# Antibody Fv variants at the modelled interface with EutA

The target is ethanolamine utilization protein EutA from Mycobacteriales.

Target sequence, possibly a single domain: MEELVAQVSARLHPIEEVMDRLQIGRSKLYELMDTGQIRSCKVGRRRLVSEAALCEFIASIDRVA

Starting Fv, numbered sequentially along each chain: VH: QVQLVQSGAEVKKPGSSVKVSCKASGGTLSIFDVSWVRQAPGQGLEWMGWISSKFGMTNYAQKFQGRVIITADESSNTAYMELNSLKSEDTAVYYCAKIEFELYKSGGEWKLKIKIIWGQGTMVTVSS VL: DIVLTQTPLSLPVSLGDQASISCRSSQSFDDNNAFIYYHWYLQKPGQSPKLLIYKDSNRFSGVPDRFSGSGSGTDFTLKISRVEAEDLGVYFCSQLHVPGIFTFGAGTKLELK

Folding the sequences together gives this model.
């Protein structure tokens, strides 16, 4: 068993950056946000995702429903 | 002790297909996400693809796109990698790797811990 | 696709030597990115690869302190302060792009002269 650890920063990311970081398309990302799997917020007309929200999504990959 | 147990060695002819299994054993480890890596004899490591069945997400390495199919059966805690149209160059040891994520707080800061669990490897020999 | 270029591909040494292995990425990394992990594996003959170093100089449990990693951006280095016989084998640099994409260098064979 191999362990890697990273610090989670307090940053907000635009949708395009989230797509790149997760390696998914726009349609899939909006599906995940619309179903509440990835938390997001709006600042003006921009939809943003925090680094913490991305990490929460990543951690949820292993969770049994 | 949690571990990944892969199916046994296989000998295949060119043009056929192989399907290697990877089962989580020894605990309650979910097999919702898995990565597949291979190593030809005397060669380096080569990533093939990844799946998360929980979220319907897959990524295949460009080299294998169209020939590899990675699936997971959540009810049996088993992932599968199928490689089609086998060639002698596909002779290799095939590994599955389960990547687990834990978000936690330490020293007032959020941290992401990543655990990587490797299967024992499955030798696939492609010869006529 | 990201490419990791290791140098040298073969590194002959005497026991007790210092060894240094370089890895260069085709894409620069943000050191604070929680989703991209740079790490090193050792594969001994007949064995599966084992994690040595991840991000900076964090050693995997049981890895001797003679192993150290360093670097940032595109350039990363693994150093062994005093090579022992158990250190012989093939070293791979690797990047994990969370959640499950790996990239590997071609490997560096550490072998006796």
């Amino acid at each position: 068993m191999e362990e890697l650890v990273a610090q989670v920063s307090a940053r907000l990311h635009p949708i395009e950056e989230v797509m790149d970081r997760l390696q998914i398309g726009r349609s899939k990302l909006y599906e995940l946000m619309d179903t509440g799997q990835i938390r997001s917020c709006k600042v003006g007309r921009r939809r943003l995702v925090s680094e913490a929200a991305l990490c929460e999504f990543i951690a949820s990959i292993d969770r049994v429903a | 002790q949690v571990q990944l147990v892969q199916s046994g060695a296989e000998v295949k002819k060119p043009g056929s297909s192989v399907k290697v299994s990877c089962k989580a054993s020894g605990g309650t480890l979910s097999i919702f996400d898995v990565s597949w890596v291979r190593q030809a004899p005397g060669q380096g490591l080569e990533w093939m693809g990844w799946i998360s069945s929980k979220f319907g997400m897959t990524n295949y390495a460009q080299k294998f796109q169209g020939r590899v199919i990675i699936t997971a059966d959540e009810s049996s805690n088993t992932a599968y990698m199928e490689l089609n149209s086998l060639k002698s160059e596909d002779t290799a040891v095939y590994y599955c790797a389960k990547i687990e994520f834990e978000l936690y707080k330490s020293g007032g800061e959020w941290k992401l811990k990543i655990k990587i669990i490797w299967g024992q490897g499955t030798m696939v020999t492609v010869s006529s | 696709d990201i490419v990791l270029t290791q140098t040298p591909l073969s590194l002959p040494v005497s026991l007790g030597d210092q060894a240094s292995i370089s890895c260069r990425s085709s894409q620069s990394f943000d050191d604070n990115n929680a989703f991209i992990y740079y790490h090193w594996y050792l594969q001994k003959p007949g064995q599966s690869p084992k994690l040595l170093i991840y991000k900076d100089s964090n050693r995997f449990s049981g890895v001797p302190d003679r192993f150290s990693g360093s670097g940032s951006g595109t350039d990363f280095t693994l150093k062994i302060s005093r090579v022992e016989a158990e250190d012989l084998g093939v070293y791979f640099c690797s990047q994990l792009h969370v959640p499950g994409i790996f990239t590997f260098g071609a490997g560096t064979k550490l072998e006796l002269k």

All structures and shifts in binding described here are computed by a model, not measured.

## The heavy-chain loops

Heavy-chain F101Y/W110L makes predicted binding stronger than in the starting design. L110 keeps the backbone hydrogen bond and packing that tryptophan has with target V8, and also reaches target A52. Y101 lies against target I58 and A59 as phenylalanine does, though without its backbone hydrogen bond to target D62. This variant cannot divide the credit between the changes, and both are carried forward in the reference, the best design so far.

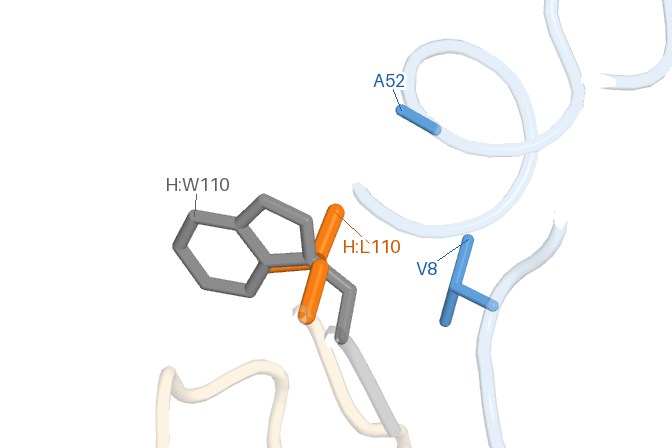
Heavy-chain W110L beside target V8 and A52, with the old side chain gray, the new one orange and target residues blue. In every panel, a dashed line is a polar contact in that particular model; the text counts only contacts that most of the models share.

Under heavy-chain F55L/Y101N, predicted affinity for the target goes down. In the reference, heavy-chain F55 covers target L32, F57 and I61, while heavy-chain Y101 covers target I58 and A59. The variant cannot be placed reliably, so poorer coverage of this nonpolar surface is only an inference. Neither change is kept.

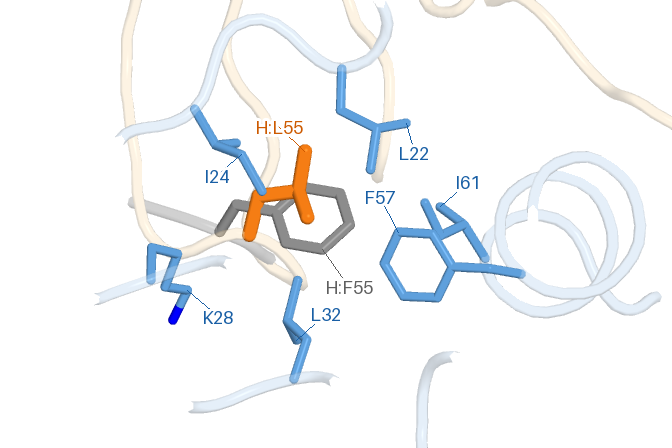
Heavy-chain F55L among target L22, I24, K28, L32, F57 and I61.

Here heavy-chain I114N lowers modelled binding sharply. The isoleucine pairs its backbone with target L4 and rests against that leucine. The variant's binding geometry is uncertain, but a polar amide probably suits this hydrophobic strand position poorly. The reference retains isoleucine.

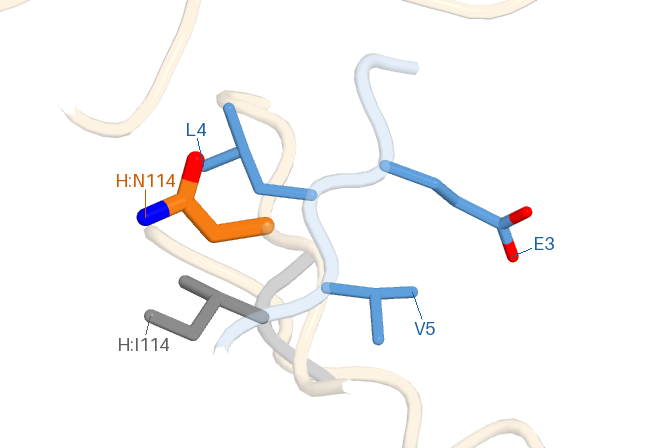
Heavy-chain I114N, laid onto the earlier design's pose, beside target E3, L4 and V5.

The predicted affinity of heavy-chain E100R is classed as improved. Glutamate only grazes target D62, whereas arginine forms a salt bridge with it, and heavy-chain I117 also gains contact with target M1. Replacing a like charge with an opposite one plausibly explains the gain. E100R joins the reference.

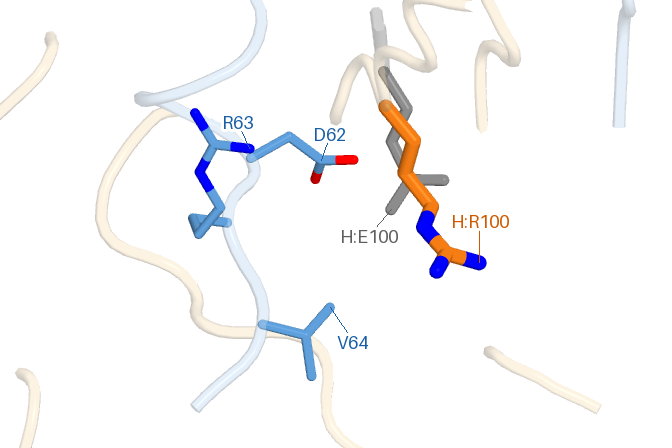
Heavy-chain E100R near target D62, R63 and V64.

If the binder takes on heavy-chain I31R, its engagement with the target is expected to be severely impaired. Isoleucine has no lasting target contact, and arginine merely brushes the target's end, from I61 to A65. Heavy-chain N59 gains a hydrogen bond to the backbone of target Q23, while heavy-chain K113 loses target V5. These shifts do not explain so large a loss, and the change is dropped.

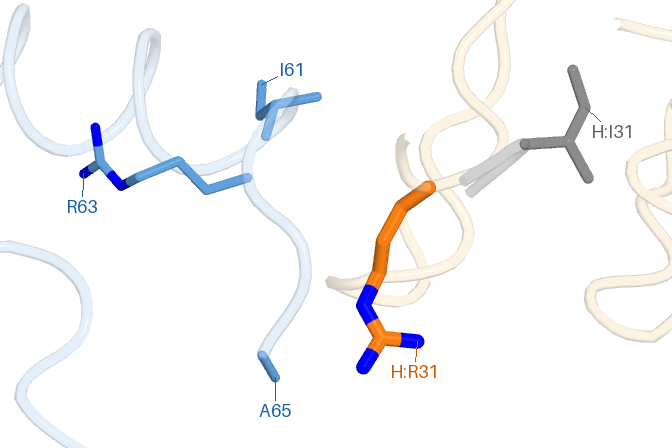
Heavy-chain I31R near target I61, R63 and A65, with the old binder laid onto the new pose.

## The light-chain loops

The computed affinity of the light-chain N33D/I101G variant, set against the reference, comes out behind. Aspartate turns a hydrogen bond with target R21 into a salt bridge, but also brings negative charge close to target E51. Glycine gives up the isoleucine's packing against target Q23, and several contacts shift elsewhere. Repulsion, lost packing or both may outweigh the salt bridge, and the reference stands.

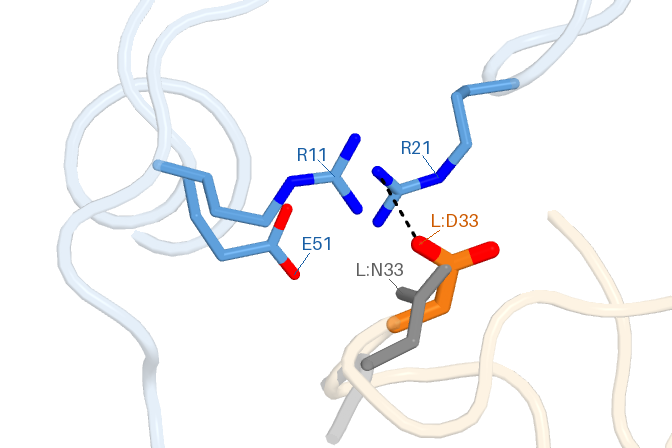
Light-chain N33D with target R11, R21 and E51.

Light-chain I36V/Y37F makes predicted binding essentially no different. Neither residue at position 36 holds a contact with the target. Phenylalanine preserves the tyrosine's packing against target L4 and A6 and adds target V5, suggesting that the ring matters more here than the hydroxyl. The pair is not adopted.

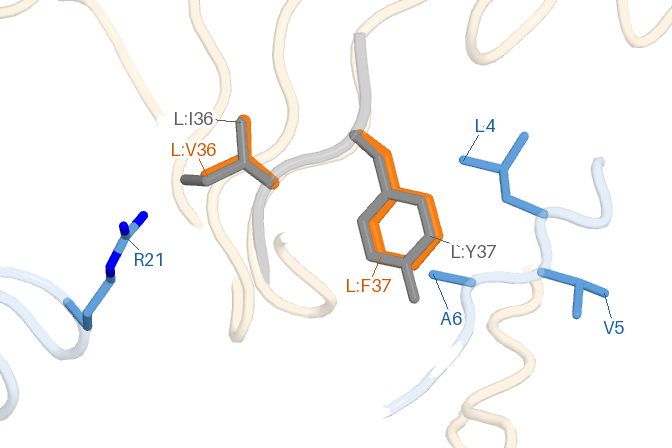
Light-chain I36V/Y37F with target L4, V5, A6 and R21.

Under light-chain I36V alone, modelled affinity holds about steady. The position again stays clear of the target, so losing one carbon appears harmless. Together with the previous variant, this implies that light-chain Y37F is also roughly neutral. The reference is unchanged.

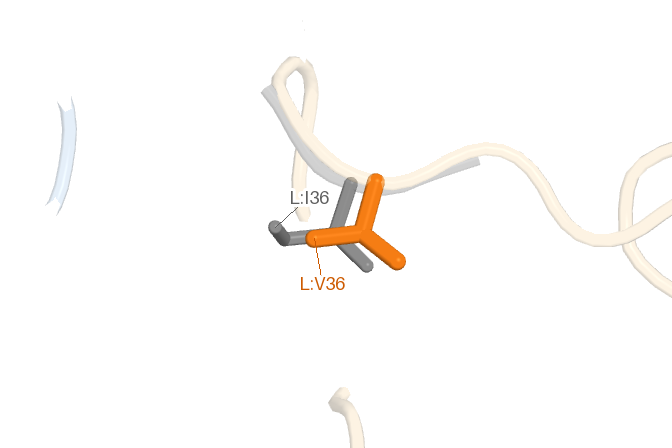
Light-chain I36V, with no target residue close enough to draw.

## Around the target's C-terminal helix

Here heavy-chain Y101F, a return to the starting residue, lowers predicted binding. Both rings lie against target I58 and A59, and the only contact lost is elsewhere, between heavy-chain K113 and target V5. This single change isolates a preference for tyrosine, although the contacts do not reveal what its hydroxyl contributes. Tyrosine stays.

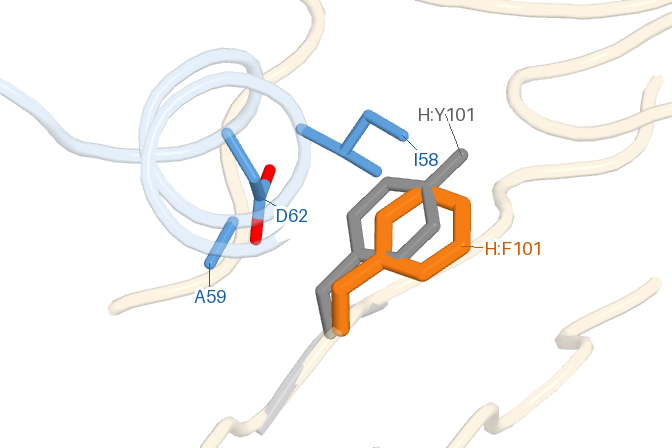
Heavy-chain Y101F beside target I58, A59 and D62.

For heavy-chain F32G with light-chain I36V, predicted affinity is classed as compromised. Neither position contacts the target consistently in the reference or the variant, although heavy-chain F32 meets target V64 in the starting design. Because I36V alone is neutral, F32G is the likelier cause, perhaps because exchanging a bulky ring for flexible glycine loosens CDR-H1. Both changes are discarded.

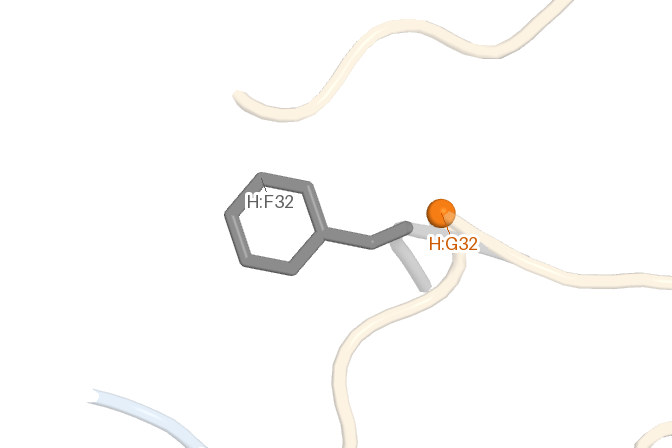
Heavy-chain F32G, with no target residue near enough to be shown.

If the binder takes on heavy-chain F55M, its engagement is predicted to be impaired. In the current reference, the ring spans target L32, Q37, F57, S60 and I61. Methionine keeps the backbone hydrogen bond to target K28 but packs only against target F57, which heavy-chain M57 now releases. A flexible hydrophobic chain seems unable to replace a broad aromatic face on this patch, and phenylalanine remains.

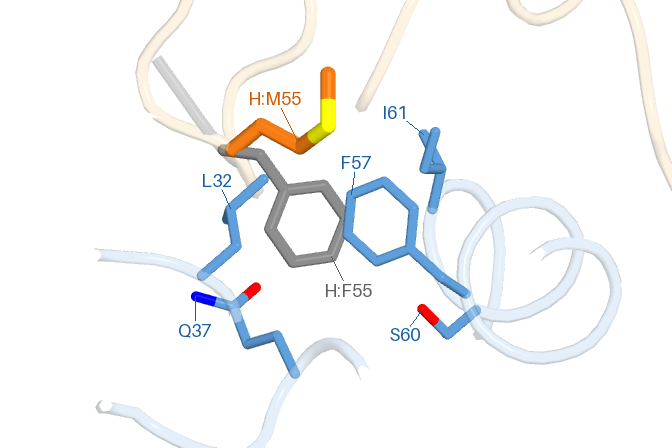
Heavy-chain F55M among target L32, Q37, F57, S60 and I61.

The modelled affinity of the variant combining heavy-chain F32G and light-chain P99I comes out far behind the reference. Heavy-chain position 32 again makes no stable contact. Proline sits against target I58 and I61, whereas isoleucine only skims target L22 and I58, and heavy-chain M57 loses target F57. The drop exceeds that of the earlier F32G variant, suggesting an added cost from losing proline's fit or its restraint on CDR-L3. Neither change is retained.

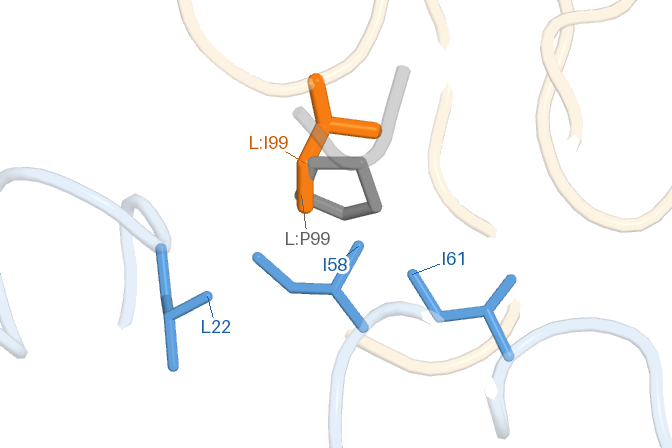
Light-chain P99I near target L22, I58 and I61.

Heavy-chain I99R/Y101V makes predicted binding much weaker. Arginine, like the isoleucine it replaces, has only glancing contact with the target, and it forms no salt bridge with target D62. Valine still meets target I58 and A59 and adds a backbone hydrogen bond to target D62. Farther along the loop, heavy-chain K113, K115 and I117 lose their packing against target V5, E3 and M1, respectively. CDR-H3 may be disturbed more widely, but neither change can be singled out, and the reference stands.

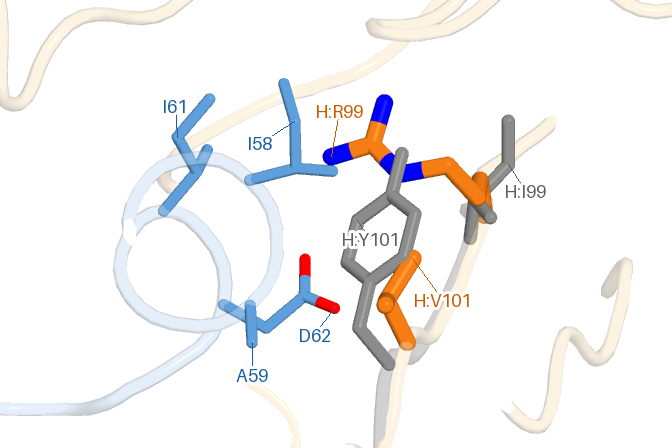
Heavy-chain I99R/Y101V with target I58, A59, I61 and D62.

## The target's N-terminal strand and flanking sites

Under heavy-chain S30I/K111V, predicted affinity goes up. Isoleucine reaches target V64, where serine has no stable contact. Valine trades the lysine's packing against target V5 and Q7 for faint contacts with target V5, A6 and V8. Nearby, heavy-chain L112 gains packing against target C55, as do heavy-chain I114 and I116 against target L4, while hydrogen bonds to target E2 and E51 and a contact with target M1 disappear. Added nonpolar packing may outweigh these losses, though the share of each change is unknown. Both enter the reference.

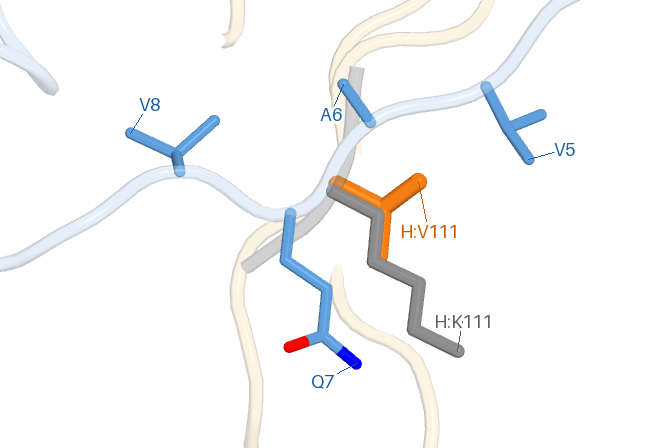
Heavy-chain K111V alongside target V5, A6, Q7 and V8.

Here light-chain Y37F/H97L lowers computed binding. Either ring at position 37 covers target L4, V5 and A6. Histidine packs against target R21 and hydrogen-bonds to its backbone, whereas leucine cannot make that side-chain bond and scarcely reaches the residue. Elsewhere, contacts with target E2 form while some with target L4, V5 and C55 are lost. Since Y37F appears neutral in an earlier background, H97L is the more probable cause. The pair is not kept.

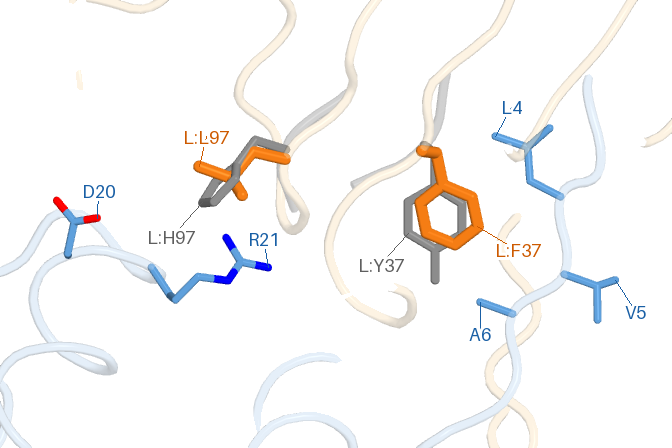
Light-chain Y37F/H97L with target L4, V5, A6, D20 and R21.

## The whole interface

The best design carries heavy-chain S30I/E100R/F101Y/W110L/K111V and an unchanged light chain. Its predicted binding is far better than that of the starting Fv, and its interface is modelled with moderate confidence.

Final sequence: VH: QVQLVQSGAEVKKPGSSVKVSCKASGGTLIIFDVSWVRQAPGQGLEWMGWISSKFGMTNYAQKFQGRVIITADESSNTAYMELNSLKSEDTAVYYCAKIRYELYKSGGELVLKIKIIWGQGTMVTVSS VL: DIVLTQTPLSLPVSLGDQASISCRSSQSFDDNNAFIYYHWYLQKPGQSPKLLIYKDSNRFSGVPDRFSGSGSGTDFTLKISRVEAEDLGVYFCSQLHVPGIFTFGAGTKLELK

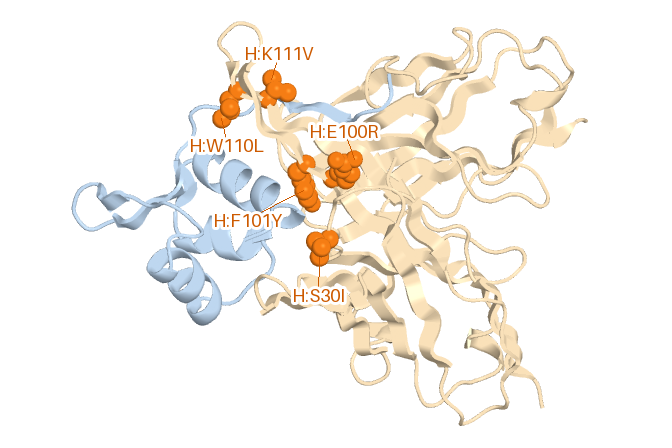
The final complex, with the target pale blue, the binder pale orange and side chains that differ from the start as orange spheres.

Along the target's N-terminal strand, the predictions favor backbone pairing backed by nonpolar side chains: heavy-chain L110, L112 and I114 pair with target V8, A6 and L4, beside an aromatic ring at light-chain position 37. On the target's helical surface around F57 to I61, they favor phenylalanine at heavy-chain 55, tyrosine at heavy-chain 101 and probably proline at light-chain 99. A hydrophobic residue at heavy-chain 30 may extend this coverage to target V64.

Among polar positions, the predictions appear to favor histidine at light-chain 97 for the backbone of target R21. They also prefer arginine to glutamate at heavy-chain 100, although in the final model only heavy-chain K98 retains a salt bridge with target D62. Positive charge is not generally rewarded in that region, since variants with arginine at heavy-chain 31 or 99 fare far worse. The predictions also disfavor asparagine at heavy-chain 114, non-aromatic replacements at heavy-chain 55 and, less directly, glycine at heavy-chain 32.